Scientist: The target is a helix-turn-helix type 11 domain-containing protein from Veillonellaceae: MIADLLKNLNAIGRENSVSRKTLTGLTGLSDRRLRETIESERRAGELICSHMDPGGGYYLPETSLELRAYVNEQRSRIQSQILALAPLERALNGGM

The starting binder is a nanobody, numbered sequentially along its chain: EVQLVESGGGLVQAGGSLRLSCVASGISSEFLVYAWYRQPPGNERDWVATIVGEDEFFADSVKGRFTVSRDNAKNTLYLQMNSLEPEDTATYYCWDVLRQIWGQGTLVTVSS

The predicted pose of the binder on its target:
């Protein structure tokens, strides 16, 4: 569904990303449903990448190197979130 | 260069049916992402439907009444409109999403 739309829009590579507004406008999906649909398609194995830079959007990776770069970005964000939880977890274990 | 020409509009009674055509001039195997929009008199252009590969999307206001199809041999996109209502009165446009090309529009008037 969304992966097929990206493919048919030639959204191959980060520089050819398709905006969230374009995707919602062509599908009638709300922002929330678009995110949920993309998450579902990713879990099913679709290689949907995204970025939040100005002019940001969704794309399919052009090369395995580009896919690796996207995955490394996402893992780094997850690691940062884990680190941000550490003080809260310590407060729980310290006998709040 | 691709040009889009809509046709099939006209006056129809409420409850009636009408089929619009959008013919792409020029050689293209890329009827991959096309959309129908409509502009009611004095209003903004509203999205109606999108066809992409085997997937179809419809605005809530037309779900169950409108269908889309294409004939690649004729480079033609179709919008089948059934159970028409006066609020469906509008100029209907087809849109080639990849090439960002609009057709000239075809007027549909639904009388009560």
């Amino acid at each position: 569904m969304i992966a097929d739309l990206l493919k048919n829009l030639n959204a191959i590579g980060r520089e050819n990303s398709v905006s969230r507004k374009t995707l919602t406008g062509l599908t009638g999906l709300s922002d929330r449903r678009l995110r949920e649909t993309i998450e579902s398609e990713r879990r099913a194995g679709e290689l949907i990448c995204s970025h939040m830079d100005p002019g940001g959007g969704y794309y399919l990776p052009e090369t395995s190197l580009e896919l690796r770069a996207y995955v490394n970005e996402q893992r780094s964000r997850i690691q940062s979130q884990i680190l941000a939880l550490a003080p809260l977890e310590r407060a729980l274990n310290g006998g709040m | 260069e691709v040009q889009l020409v809509e046709s099939g509009g006209g006056l129809v009674q409420a409850g009636g049916s009408l089929r619009l055509s959008c013919v792409a001039s020029g050689i293209s195997s890329e009827f991959l992402v096309y959309a129908w929009y409509r502009q009611p008199p004095g209003n903004e252009r509203d999205w109606v439907a999108t066809i992409v590969g085997e997937d179809e999307f419809f605005a809530d206001s037309v779900k169950g009444r409108f269908t889309v199809s294409r004939d690649n041999a004729k480079n033609t996109l179709y919008l089948q409109m059934n159970s028409l209502e006066p609020e469906d009165t509008a100029t209907y446009y087809c849109w080639d999403v990849l090439r960002q090309i609009w057709g000239q529009g075809t007027l549909v008037t639904v009388s009560s």

Where do they meet?

Colleague: On a largely helical surface that includes the target's Leu5, Leu9 and Leu26, with Asp4 and Asn8 nearby. The binder uses all three CDR loops and framework Trp47. Every structure and binding effect here is computed, not measured.

Scientist: Would Val33Ala/Leu98Met make a stronger or weaker binder?

Colleague: Far weaker, by prediction. The binder's Val33 in CDR1 rests against target Leu5, Asn8 and Leu9, and its Leu98 in CDR3 against Leu9 and Asn10. The mutant has no reliable pose. Disturbing both partners of Leu9 may be too much.

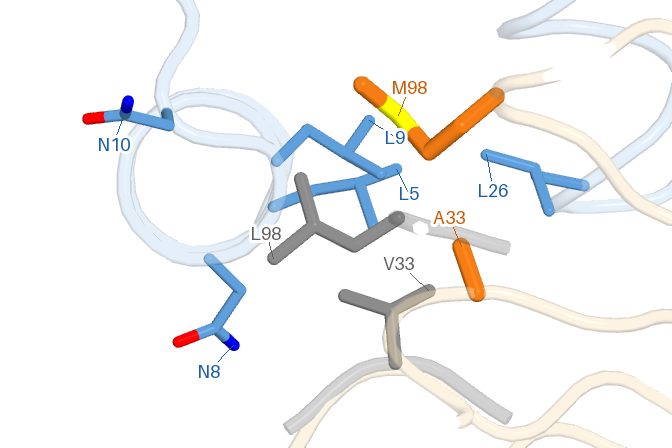
Val33Ala/Leu98Met near target Leu5, Asn8, Leu9 and Asn10, with old side chains gray, new ones orange and target residues blue. Only one of the repeated predictions is pictured each time, with dashes for its possible hydrogen bonds; the description keeps to bonds found in a majority of the models.

Scientist: Does Val52Tyr/Phe57Ser do anything to binding?

Colleague: It sharply weakens predicted binding. In CDR2, Val52 touches target Leu5 and Asn8, while Phe57 covers Met1 and Thr27. The mutant cannot be placed with confidence, perhaps because of added bulk at 52, lost nonpolar surface at 57, or both.

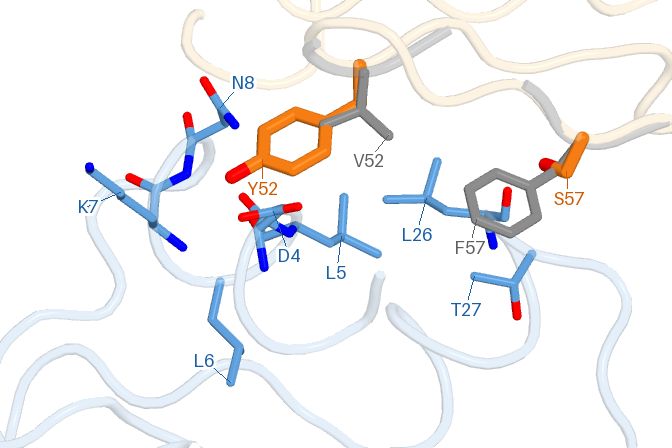
Val52Tyr/Phe57Ser laid onto the earlier pose, near target Leu5, Asn8 and Thr27.

Scientist: Tell me what Val33Ala/Leu98His does to affinity.

Colleague: It lowers predicted affinity, and the pose is again uncertain. Histidine is a more polar neighbour for target Leu9 than leucine, but its effect can't be separated from alanine's.

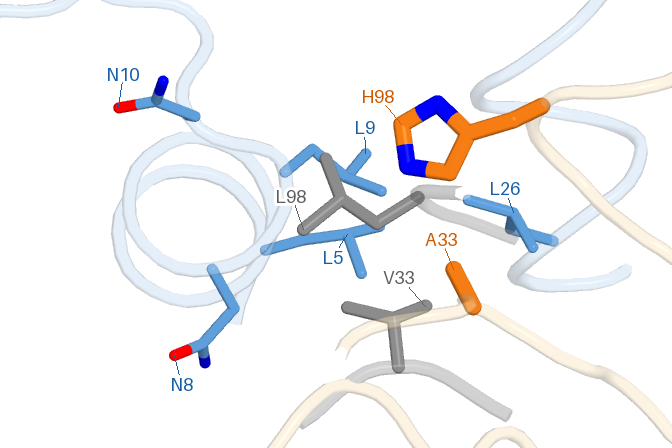
Val33Ala/Leu98His near target Leu5, Asn8, Leu9 and Asn10.

Scientist: Is Val52Ala a help, a hindrance or neither?

Colleague: A large predicted help, and it becomes the working design. Alanine only grazes target Leu5 and Asn8, where valine sat against them, and the binder's Val97 leaves target Leu9. Lost contacts don't explain a gain; my inference is that valine crowds this helix.

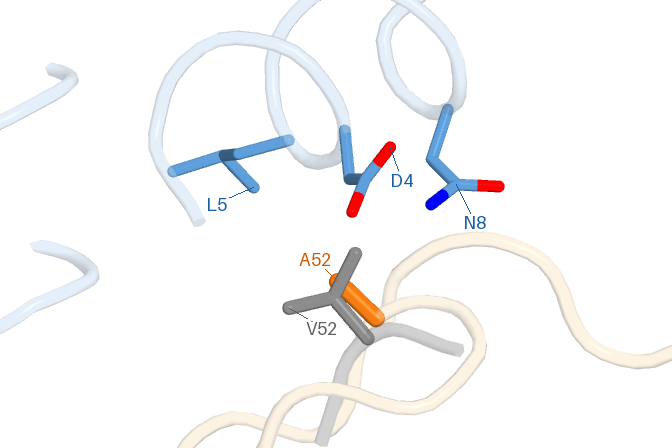
Val52Ala beside target Asp4, Leu5 and Asn8.

Scientist: Does Phe31Leu/Tyr34Val/Asp55Leu/Phe57Met gain or lose affinity against that working design?

Colleague: It gains predicted affinity, and all four edits carry forward. In CDR2, Asp55 put a negative charge near target Asp4; leucine removes it and lies against Asp4, Leu5 and Asn8. Met57 keeps target Met1 and trades Thr27 for Leu5. CDR1 positions 31 and 34 make no lasting contact either way.

Elsewhere, the binder's Tyr37 gains a hydrogen bond to the target's Gly25 backbone, and its Glu54 backbone gains one to Asn8. Val33 shifts from target Asn8 to Leu26, and Leu98 leaves Leu9. Relieving repulsion plausibly helps, but no edit is isolated.

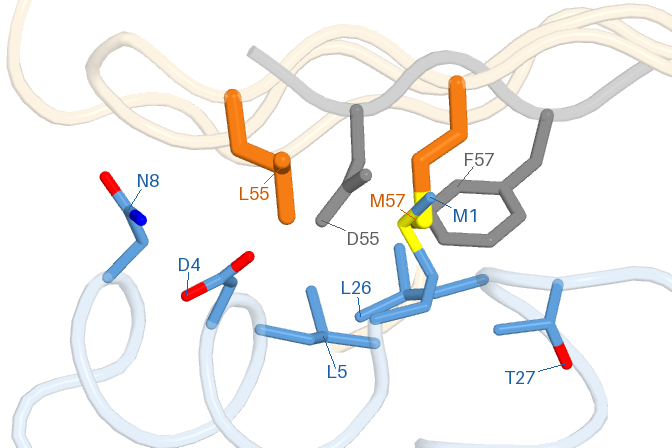
Asp55Leu/Phe57Met near target Met1, Asp4, Leu5 and Asn8.

Scientist: With Ala52Tyr/Leu98Ile, is the binder stronger or weaker?

Colleague: Much weaker in the prediction, with no dependable pose. Ala52 only skims target Leu5 and Asn8, and Leu98 now just brushes Thr22. I suspect tyrosine has too little room, though isoleucine could contribute.

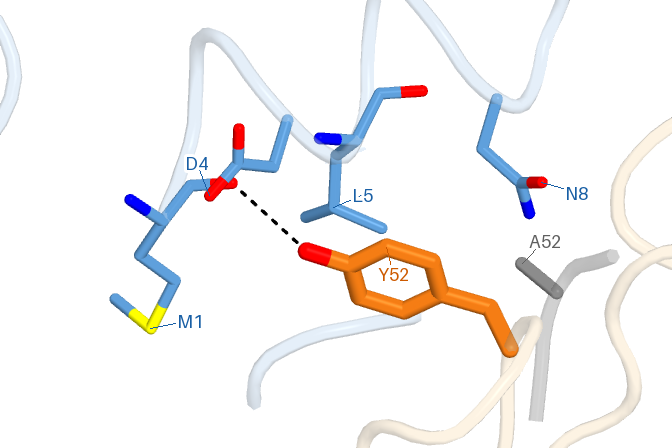
Ala52Tyr near target Met1, Asp4, Leu5 and Asn8.

Scientist: Does Gln100Asp affect binding at all?

Colleague: Not really; it is predicted to be neutral and isn't kept. Gln100 in CDR3 has no regular partner, whereas aspartate forms a salt bridge with target Lys21. The cost of drawing charges out of water may offset their attraction.

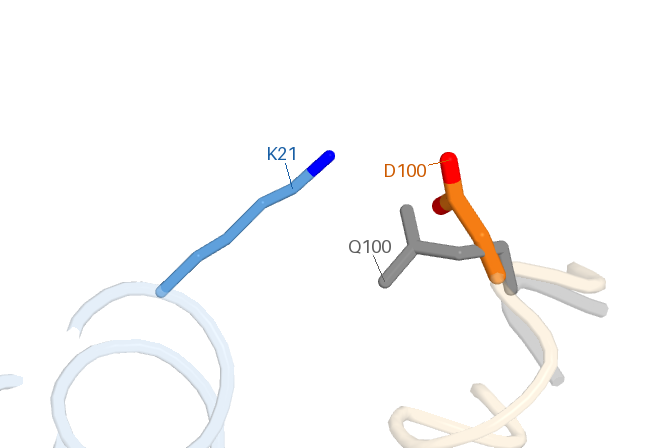
Gln100Asp beside target Lys21.

Scientist: What does Leu55Gln/Met57Lys do to affinity?

Colleague: It lowers predicted affinity greatly, leaving the pose unresolved. Leu55 and Met57 cover the target's Met1, Asp4, Leu5 and Asn8 between them. A polar amide and a charged amine probably make poor cover for Met1 and Leu5.

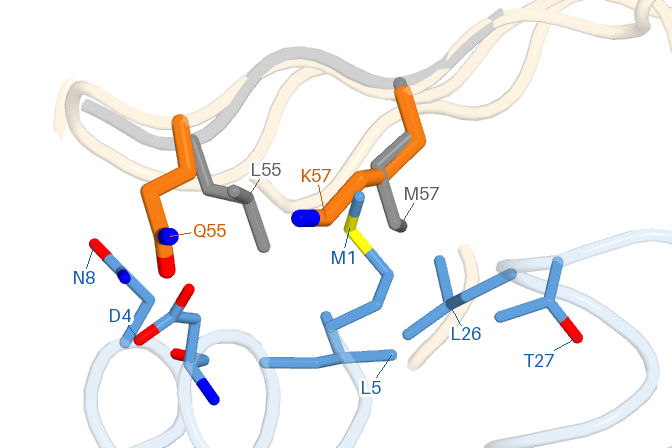
Leu55Gln/Met57Lys laid onto the earlier pose, near target Met1, Asp4, Leu5 and Asn8.

Scientist: What's your verdict on Leu55Glu/Leu98Gln?

Colleague: A major predicted hindrance. Glu55 loses leucine's contacts with target Leu5 and Asn8 and brings negative charge back beside Asp4. Gln98 grazes target Leu9 instead of Thr22, and the binder's Val97 loses Gly25. Repulsion is a likely cause, though both edits may matter.

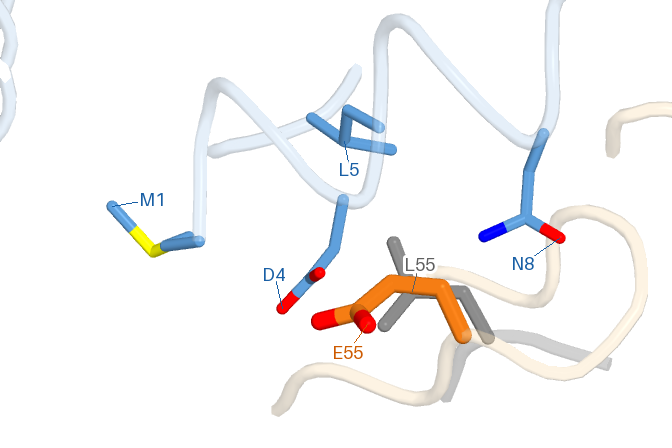
Leu55Glu near target Asp4, Leu5 and Asn8.

Scientist: Does the Val33Asp mutant gain or lose affinity?

Colleague: It loses predicted affinity. Val33 touches target Leu9 and Leu26, while aspartate keeps only Leu9. Those leucines offer a carboxylate no compensating partner, which probably explains the loss.

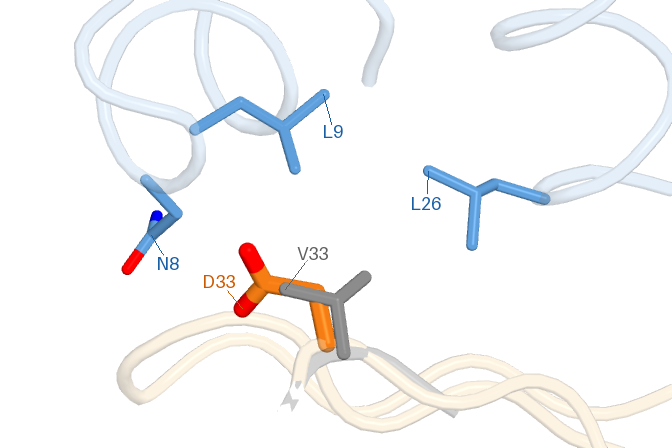
Val33Asp near target Asn8, Leu9 and Leu26.

Scientist: Would Val33Ala/Gln100Asp bind more strongly or more weakly?

Colleague: More strongly, by prediction, and this becomes the working design. Ala33 keeps target Leu26 and gives up Leu9, which the binder's Leu32 now touches. Asp100 again pairs with target Lys21. Since Gln100Asp alone is neutral, the gain seems to need alanine, alone or in combination. The earlier Ala33 mutants also change Leu98 and lack the CDR2 edits, so their setting differs.

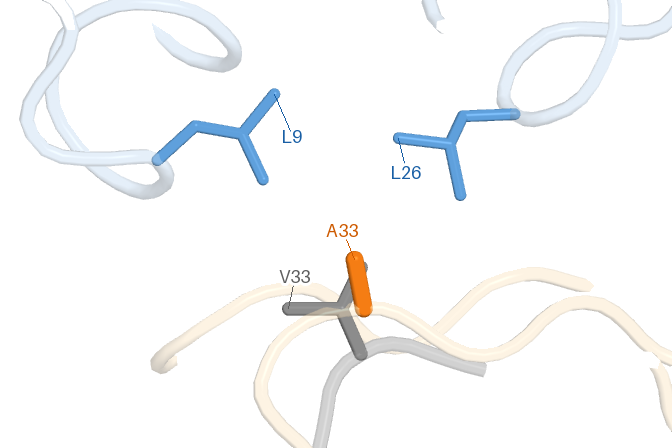
Val33Ala beside target Leu9 and Leu26.

Scientist: Does Trp95Leu/Val97Thr change binding?

Colleague: Hardly, in the prediction, so the working design stays. In CDR3, Trp95 lies against target Lys21 and Gly25, whereas leucine only brushes Gly25. Thr97 retains valine's contacts with target Thr22 and Leu26, adding Gly25 and a backbone hydrogen bond to Thr22. The binder's Trp47 and Ala52 pick up target Leu26 and Leu9, respectively. Gains and losses may cancel.

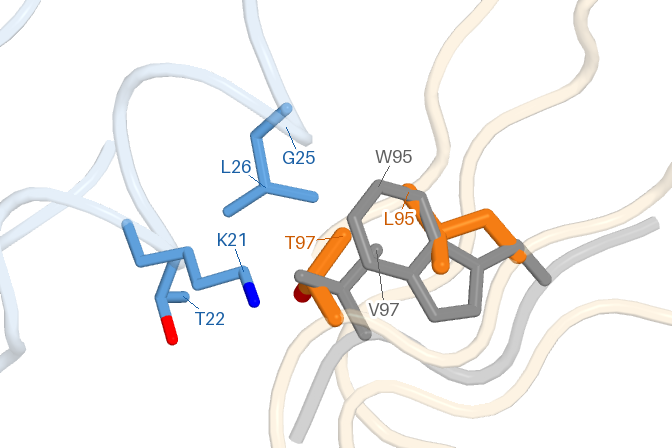
Trp95Leu/Val97Thr near target Lys21, Thr22, Gly25 and Leu26.

Scientist: Tell me what Glu30Pro does to affinity.

Colleague: It leaves predicted affinity about the same and isn't adopted. Neither residue at this CDR1 position engages the target consistently, and the loop apparently tolerates proline's rigidity.

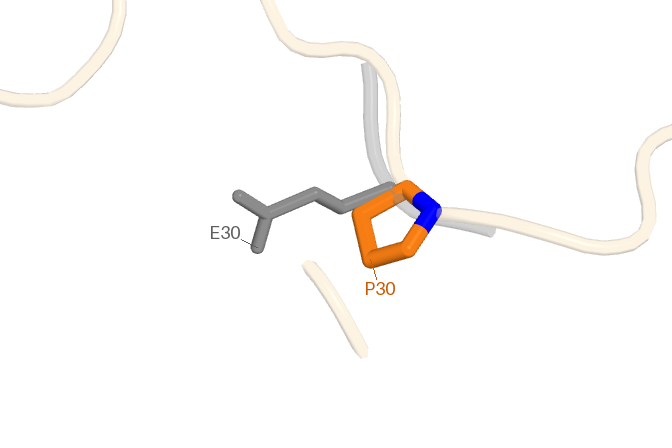
Glu30Pro, with no target residue close enough to draw.

Scientist: Is Glu54Leu/Leu55Ile/Leu98Phe/Asp100Lys a help or a hindrance?

Colleague: A large predicted hindrance. Leu54 preserves the backbone bond to target Asn8, but Ile55 loses Asp4, and the binder's Leu32 loses Leu9. Phe98 makes fuller contact than leucine, touching target Leu9 and Thr22. Lys100 cannot pair with the equally positive target Lys21, so the salt bridge goes. The blame can't be assigned to one edit.

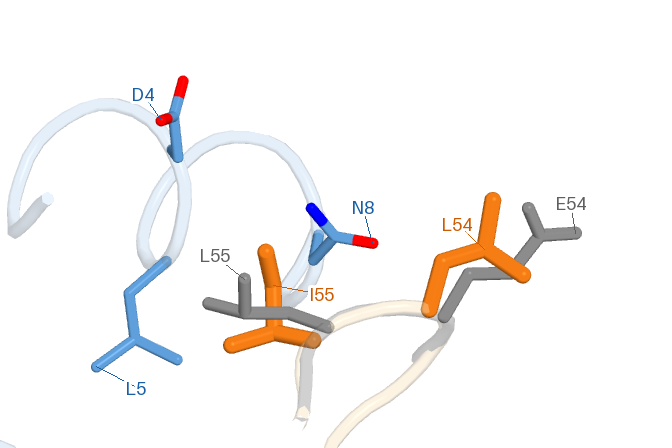
Glu54Leu/Leu55Ile near target Asp4, Leu5 and Asn8.

Scientist: Does Ala52Phe gain or lose affinity?

Colleague: It loses a great deal of predicted affinity. Phenylalanine presses against target Leu5, Asn8 and Leu9, which alanine only skims. Meanwhile the binder's Leu32 loses Leu9, Ala33 loses Leu26, and Glu54 loses its bond to Asn8. The ring seems to wedge its neighbours away, consistent with both tyrosine mutants and with alanine outperforming valine.

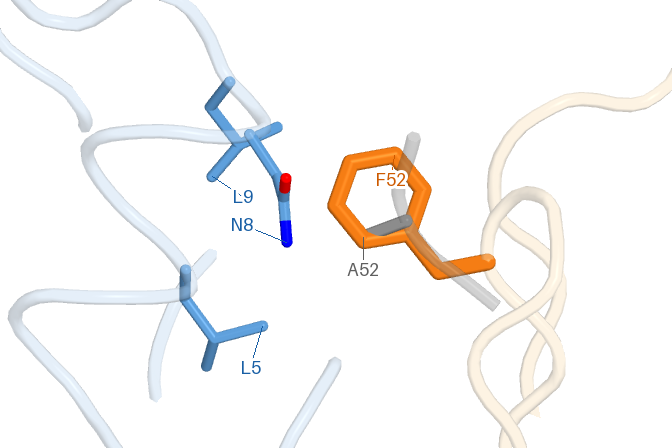
Ala52Phe beside target Leu5, Asn8 and Leu9.

Scientist: Would Glu54Asp give a stronger or weaker binder?

Colleague: Neither; predicted binding is comparable, and glutamate stays. This CDR2 residue bonds to target Asn8 through its backbone, so shortening the side chain leaves that link intact.

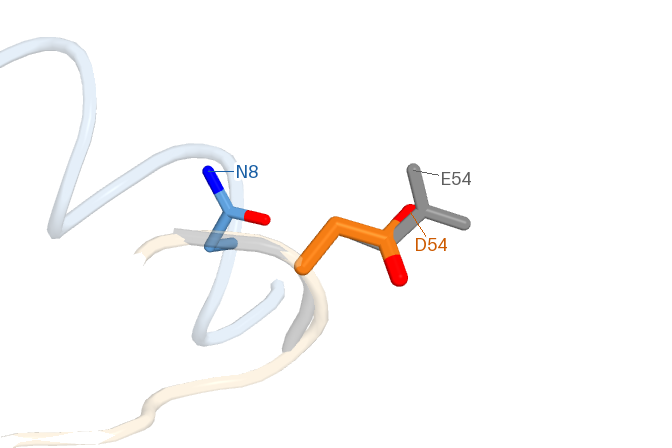
Glu54Asp beside target Asn8.

Scientist: Does Leu32Met/Asp100Val do anything to binding?

Colleague: Yes, it weakens predicted binding. Met32 fails to keep leucine's contact with target Leu9, and uncharged Val100 gives up the bridge to Lys21. Either loss could matter.

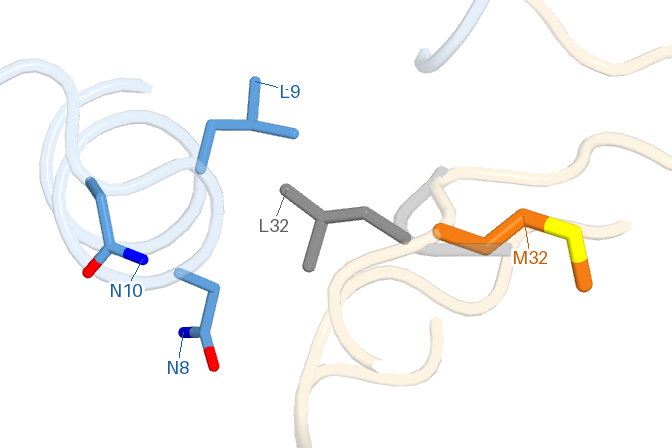
Leu32Met near target Asn8, Leu9 and Asn10.

Scientist: What does Ala33Pro/Thr50Val/Gly53His/Asp100Ile do to affinity?

Colleague: It lowers predicted affinity sharply. In CDR2, Val50 still touches target Leu26 but lacks threonine's hydroxyl, and the hydrogen bond to that backbone disappears. His53, like glycine, only grazes target Asn8, and Ile100 loses Lys21. Pro33 adds target Leu9 and Trp47 adds Leu26, but the binder's Leu32, Leu55 and Met57 lose Leu9, Asp4 and Leu5, respectively. The damage may be spread over several edits.

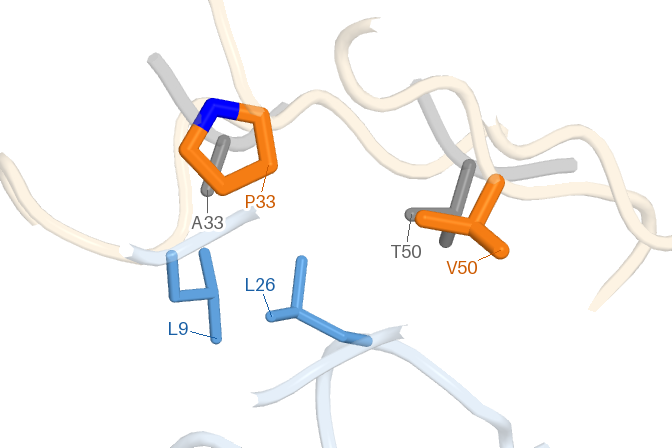
Ala33Pro/Thr50Val beside target Leu9 and Leu26.

Scientist: Which design is best overall?

Colleague: The one carrying Phe31Leu/Val33Ala/Tyr34Val/Val52Ala/Asp55Leu/Phe57Met/Gln100Asp. It has a confidently modelled interface and is predicted to bind far better than the start: EVQLVESGGGLVQAGGSLRLSCVASGISSELLAVAWYRQPPGNERDWVATIAGELEMFADSVKGRFTVSRDNAKNTLYLQMNSLEPEDTATYYCWDVLRDIWGQGTLVTVSS

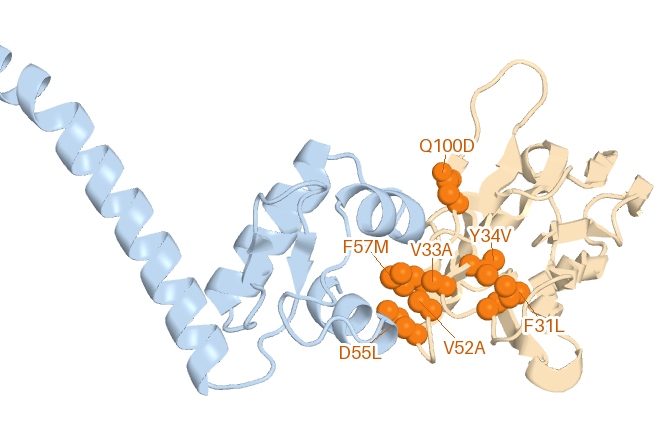
The final complex, with the target pale blue, the binder pale orange and side chains that differ from the start as orange spheres.

Scientist: So what does this target want from a binder?

Colleague: The predictions favor nonpolar cover for its exposed nonpolar residues, without crowding. On the binder, that means Leu55 and Met57 over target Met1 and Leu5, Leu32 against Leu9, and a small, uncharged residue at 33 against Leu26. The clearest preference is for alanine at 52.

The favored design also hydrogen-bonds to the target's Gly25 and Leu26 backbone through Tyr37, Trp47 and Thr50, and to Asn8 through the backbone at 54. In CDR3, Trp95 and Val97 cover target Lys21, Thr22, Gly25 and Leu26, though a leucine and threonine pair does about as well. Asp100 complements target Lys21: adding it alone is neutral, yet every mutant that replaces it, always alongside other edits, fares worse.

The predictions argue against aromatic bulk at 52, aspartate at 33, negative charge at 55 beside target Asp4, and making 55 and 57 polar together. Changes to Leu98 also deserve caution, although none is tested alone.